The starting design was a 93-residue helical minibinder, modelled against a mostly helical surface of an RNA polymerase sigma factor from Bacillaceae. All structures and outcomes here were computed, and none was measured at the bench.

Target sequence: MNSRYQVMVELYEGFLLYARNWSNEWNMSNQIGLSPSHILILELLENQSLRPSSLAACLHITTGGITGLTNKLVKDGLVDRKPLIEDRRAIGLYITSAGKAMLKKAREQKYQQMQKMFGVLTDSELIQLKQMILKLNRAD

Starting binder sequence: MLFFNPTLIVRRLRKELKGEEGDKIYIKLLRILIDWLLMWFGEEEGIDLAIEELEKFKKTAKPEARKKAEKQIKKLEEMKKELEEAEKKEEES

Co-folded model of the target and the binder:
């Protein structure tokens, strides 16, 4: 196995561990009662309505997974299911006023978590990491 | 704003990690991914997604790694059953 592949495997392991720690930190300090995925759904719906299939595509999960996640948001009054304006036969997901208020609270916690999780990096290192992530996201 | 989902990275890596040695590396990464799925999506939805990833792995895994995946699936199925029983209790009270 060449050294490039070994470094790639080590990066994937480190990346997954960091992502797990990020999610764990959110859940351990979470007084909102919503998972990171629920907050992301609210962010995606803040300025638009979406079909469940579109949300599933955005989160890269099945439509069954989206149904479970959105069931909680609907039960909590943060999201509504109702016909899309452009296609009344299709059901869309819409953020409510309560959902927007919850999103404001979640953003404050998200900011504090970002300070904690990225605090180990210097400003220069943070900029370099940002540039590398942007490069990876553009290299489809 | 930018959504981060390591599942796509792990799925892409599966295509490159083949054979018995590749299975060992992949199952290690997949265990970490499972923990992430439970925390990011919540236990109920995360368990279903984790089982899905383990079932996909089993289809191409060598026998030793397949056994480990099957054991993990059984643990997740037990966790799901316990969650469903706890929800029933809360709804009845």
């Amino acid at each position: 196995m060449n050294s490039r592949y070994q470094v790639m495997v080590e990066l994937y392991e480190g990346f997954l561990l960091y992502a797990r720690n990020w999610s764990n930190e959110w859940n351990m300090s979470n007084q909102i009662g919503l998972s990171p995925s629920h907050i992301l759904i609210l962010e995606l719906l803040e300025n638009q309505s979406l079909r469940p299939s579109s949300l599933a595509a955005c989160l890269h999960i099945t439509t069954g997974g989206i149904t479970g996640l959105t069931n909680k948001l609907v039960k909590d009054g943060l999201v509504d299911r109702k016909p899309l304006i452009e296609d009344r036969r299709a059901i869309g997901l819409y953020i409510t006023s309560a959902g927007k208020a919850m999103l404001k609270k979640a953003r404050e916690q998200k900011y504090q978590q970002m300070q904690k999780m990225f605090g180990v990096l210097t400003d220069s290192e943070l900029i370099q990491l940002k540039q590398m992530i942007l490069k990876l996201n553009r290299a489809d | 704003m930018l959504f981060f989902n390591p599942t796509l990275i792990v799925r892409r890596l599966r295509k490159e990690l083949k054979g018995e040695e590749g299975d060992k590396i992949y199952i290690k990464l997949l265990r970490i991914l499972i923990d992430w799925l439970l925390m990011w999506f919540g236990e109920e939805e995360g368990i279903d997604l984790a089982i899905e990833e383990l079932e996909k792995f089993k289809k191409t895994a060598k026998p030793e790694a397949r056994k480990k995946a099957e054991k993990q699936i059984k643990k997740l199925e037990e966790m799901k059953k316990e969650l469903e029983e706890a929800e029933k209790k809360e709804e009845e009270s």

The binder's opening loop and helix 1 lay along target Y12, F15, L16 and A19, and also reached target H60. Helix 2 covered target L16 through N27, with salt bridges from binder K28 to target E13 and from binder D35 to target R20. Further along, binder W40 hydrogen-bonded with target S35 and S37, while binder F41, E45 and L49 met the patch around target I61 and L69.

The first design carried P6->L in binder helix 1, and predicted binding was essentially unchanged. Proline had rested against target L16, whereas the leucine variant could not be placed reliably, so contacts did not explain the tie. The starting design remained the running best.

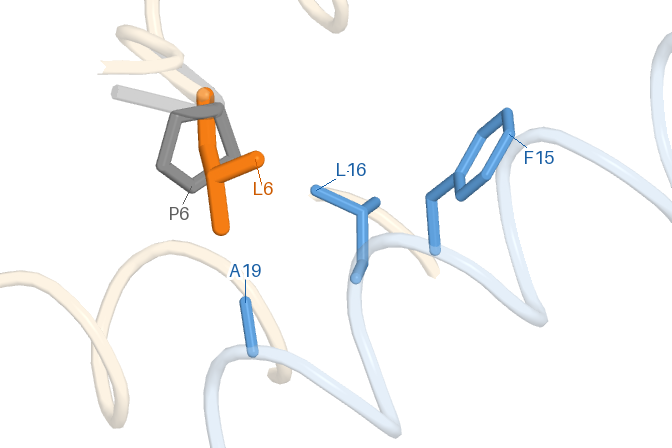
Binder P6->L near target F15, L16 and A19, with the old side chain gray, the new one orange and target residues blue. In every panel, a dashed line is a polar contact in that particular model; the text counts only contacts that most of the models share.

With W40->L in binder helix 2, predicted affinity decreased. Tryptophan had lain against target P36 and S37 amid hydrogen bonds involving the backbone, and the variant had no dependable pose. The smaller leucine may have supported that end of the helix less well.

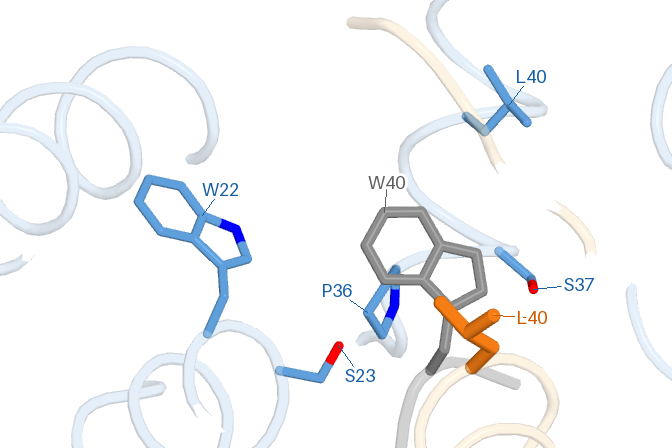
Binder W40->L with target W22, S23, P36, S37 and L40.

L8->N, in binder helix 1, reduced predicted binding. Leucine had leaned on target H60, and a shorter, polar amide was probably a poorer partner for that ring, though the variant's placement was too uncertain to confirm this.

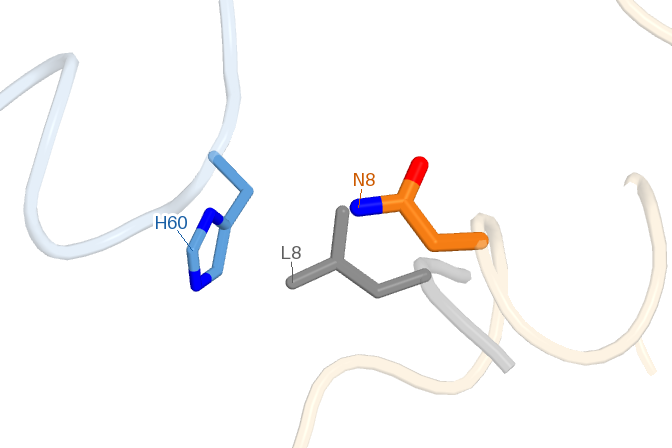
Binder L8->N beside target H60.

The next design made E16->Q in binder helix 1, and predicted affinity increased. Glutamate had only grazed target Y5 and M8, and glutamine still just brushed Y5, so no new contact accounted for the gain. Removing a negative charge beside largely nonpolar side chains may have helped. This design became the running best.

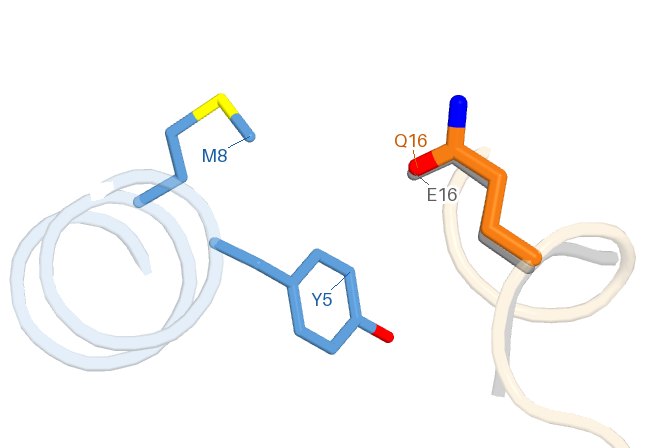
Binder E16->Q near target Y5 and M8.

Adding M39->G in binder helix 2 improved predicted binding. Methionine had touched target R20, S23 and N24. Glycine gave up those contacts but kept the backbone hydrogen bond to target N27, and binder I32 now reached target R20. Possibly the long side chain had kept the helix from settling against the target. The mutation joined E16->Q in the running best.

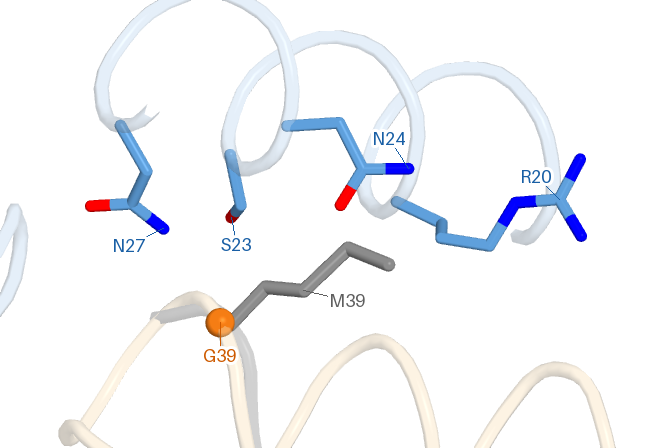
Binder M39->G with target R20, S23, N24 and N27.

P6->L was tried again on this background, and predicted affinity decreased sharply. Binder P6 had by now been touching both target L16 and A19, and leucine again left no trustworthy pose. The same mutation had been neutral earlier, perhaps because the starting design had less of a fit to lose.

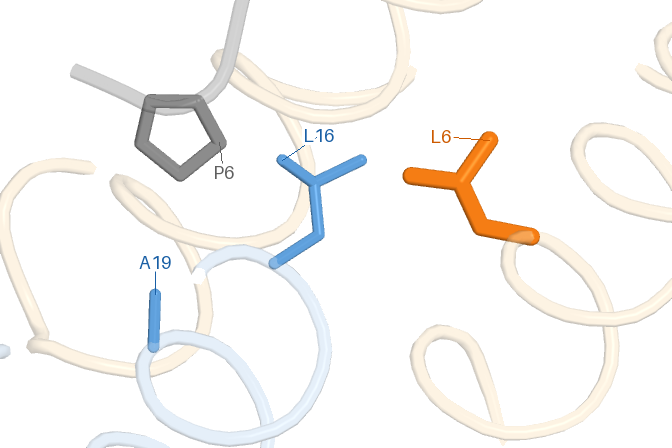
Binder P6->L, overlaid on the earlier design's pose, beside target L16 and A19.

For W36->F in binder helix 2, predicted binding was reduced. Both rings lay against target A19 and R20, so a change of partners was not the explanation. The larger indole may have covered the alanine and the arginine's aliphatic stem more fully.

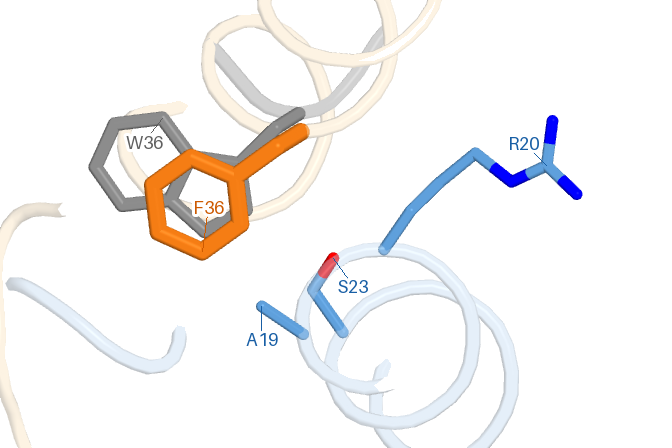
Binder W36->F with target A19, R20 and S23.

L2->F, in the binder's opening loop, left predicted affinity about level. Neither side chain held a lasting contact with the target, consistent with a loose chain end where an aromatic ring added little. Leucine was retained.

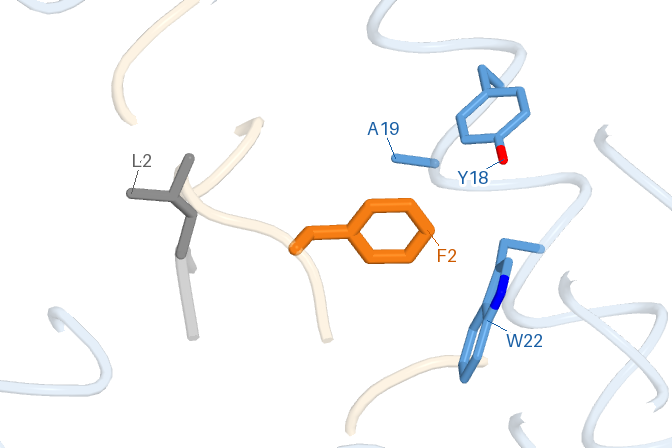
Binder L2->F near target Y18, A19 and W22, with the old binder overlaid on the new pose.

Another design placed P6->Y in binder helix 1, and predicted binding was greatly reduced. No reliable arrangement replaced the proline's contacts with target L16 and A19. Since leucine had also fared badly on this background, the site appeared to suit a compact residue, and proline's rigidity may have helped shape the start of the helix.

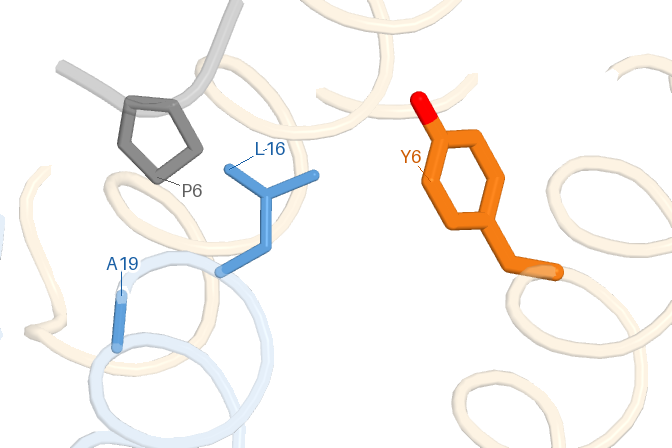
Binder P6->Y, overlaid on the earlier design's pose, beside target L16 and A19.

After D35->P in binder helix 2, predicted affinity decreased. Aspartate had lain against target R20 and formed a salt bridge with it, whereas proline scarcely reached it. Binder R11 gained a hydrogen bond to the backbone of target H60, but binder N5, I9 and V10 lost contact with target H60, Y12 and L16, respectively. The missing charge pair and proline's strain on a helix could both have contributed.

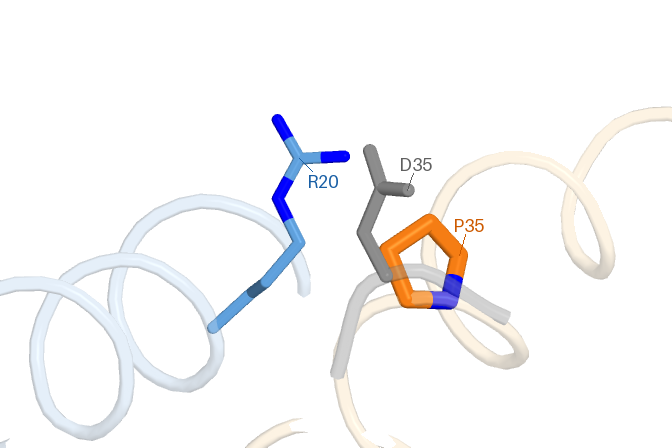
Binder D35->P beside target R20.

L49->R in binder helix 3 made no appreciable difference to predicted binding. Leucine had sat against target I61, while arginine only skimmed target T62 and G65, and binder N5 lost its contact with target H60. That tolerance suggested these contacts carried little weight. The mutation was not kept.

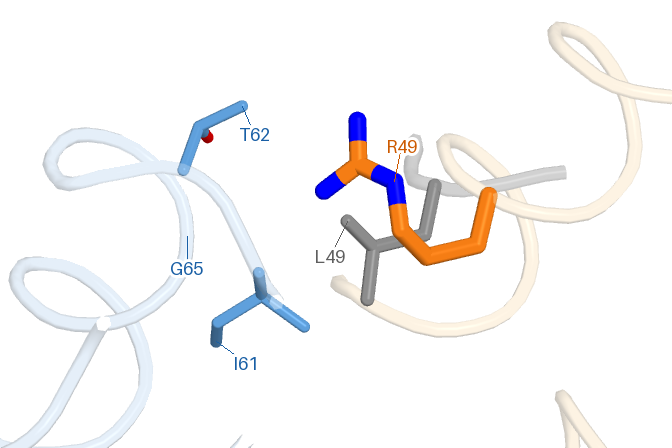
Binder L49->R with target I61, T62 and G65.

The mutation L17->G, in the loop after binder helix 1, decreased predicted affinity by a wide margin. Leucine had rested on target Y5, and the variant's position was uncertain. Glycine removed a hydrophobic side chain and probably loosened the loop as well.

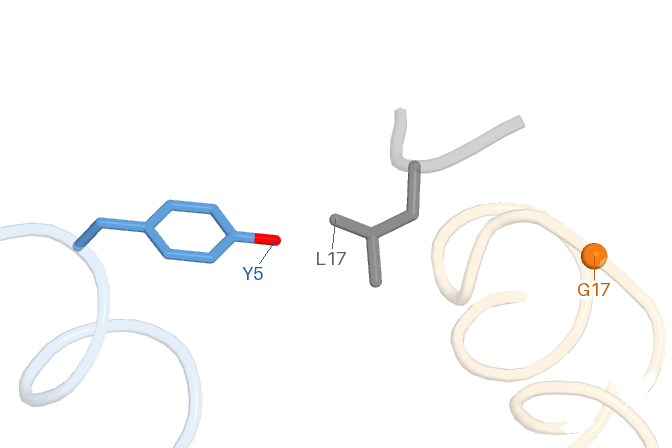
Binder L17->G, overlaid on the earlier design's pose, beside target Y5.

With D35->M in binder helix 2, predicted binding was strongly reduced. Methionine could not reproduce the salt bridge to target R20, and no convincing pose emerged. Because methionine generally suits helices, backbone strain was unlikely to explain both losses at this position. The missing negative charge was the more plausible common cause.

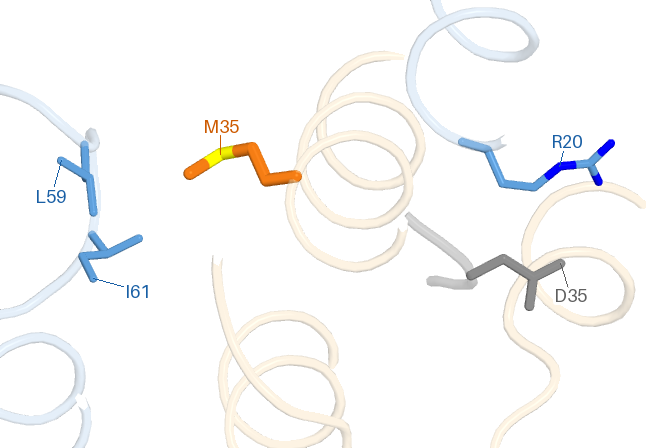
Binder D35->M, overlaid on the earlier design's pose, with target R20, L59 and I61.

L17->N in the binder loop brought a large decrease in predicted affinity. The leucine that had met target Y5 was gone, and the variant could not be positioned with confidence. Taken with the glycine result, this pointed to a need for nonpolar bulk, beyond simply having a side chain.

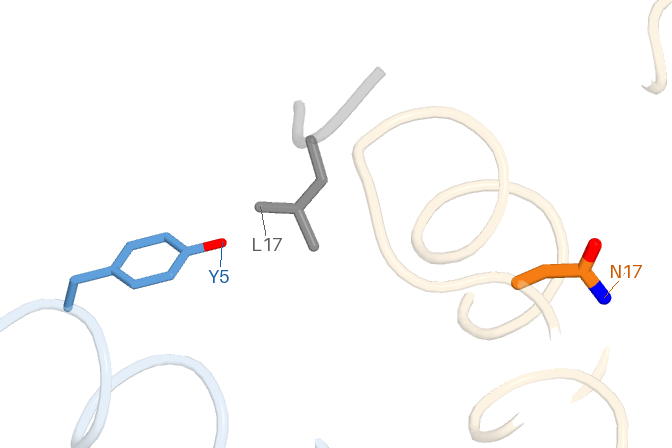
Binder L17->N, overlaid on the earlier design's pose, beside target Y5.

L29->N in binder helix 2 greatly improved predicted binding. Leucine had touched target E13 and L16, while asparagine lay against target Y12 and E13 and hydrogen-bonded to the glutamate. The binder also shifted, bringing its F3 onto target K130, its F4 onto target Y18 and its P6 onto target F15. In exchange, binder N5, I9 and W40 lost packing against target H60, Y12 and S37, respectively. An amide can donate a hydrogen bond to a carboxylate, which leucine cannot, and this probably favored the new seating, although the effects of bond and shift could not be separated. The design became the running best.

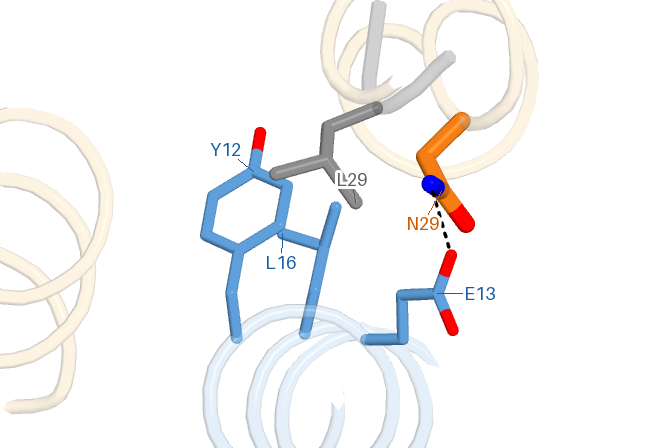
Binder L29->N with target Y12, E13 and L16.

When L17->F was made in the binder loop, predicted affinity decreased steeply. In the running best, this leucine had contacted target V9 and Y12, but phenylalanine kept only V9. The pose moved again, and the three contacts just gained by binder F3, F4 and P6 disappeared. Binder P6 and I9 returned to target L16 and Y12, and binder L13 met target V9. Hydrophobicity alone was apparently insufficient, and all three substitutions here suggested a need for leucine's size and shape too.

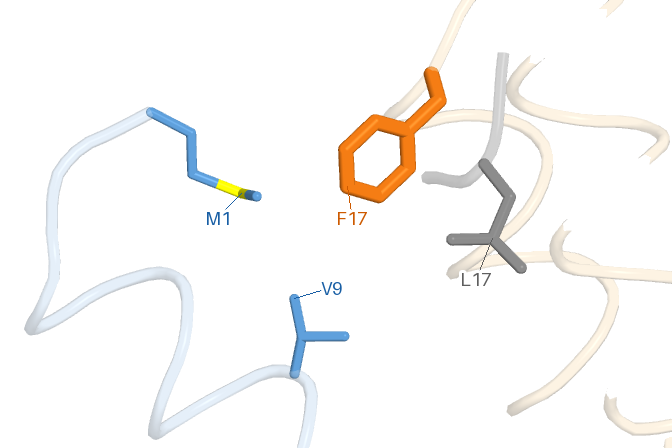
Binder L17->F near target M1 and V9, with the old binder overlaid on the new pose.

The best design overall was E16->Q + M39->G + L29->N. Its predicted binding was greatly improved over the start, and its interface was modelled with confidence.

Final binder sequence: MLFFNPTLIVRRLRKQLKGEEGDKIYIKNLRILIDWLLGWFGEEEGIDLAIEELEKFKKTAKPEARKKAEKQIKKLEEMKKELEEAEKKEEES

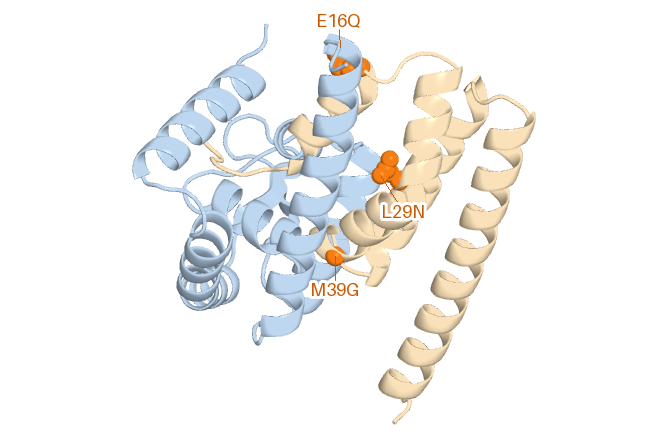
The whole final complex, with the target pale blue, the binder pale orange and the side chains changed from the start as orange spheres.

The predictions favored a binder that covered the target's nonpolar stretch of V9, Y12, F15, L16 and A19 with closely fitted side chains. On the binder, that meant a compact proline at 6, leucine at 17 and a broad tryptophan at 36, with another tryptophan at 40 beside target W22 and P36. Binder F4, I9, V10, L13 and I32 also lined this surface, though they were never varied.

The target's charged residues were best met by polar partners: binder D35 opposite target R20, and binder N29, alongside K28, opposite target E13. The models also preferred neutral glutamine to glutamate at binder 16 and glycine to methionine at binder 39, while binder positions 2 and 49 each tolerated the one substitution tried. The changes to avoid, by these predictions, were enlarging binder P6, shrinking either tryptophan, removing the charge of D35, making L8 polar, and replacing the binder's L17 with a tiny, polar or aromatic residue.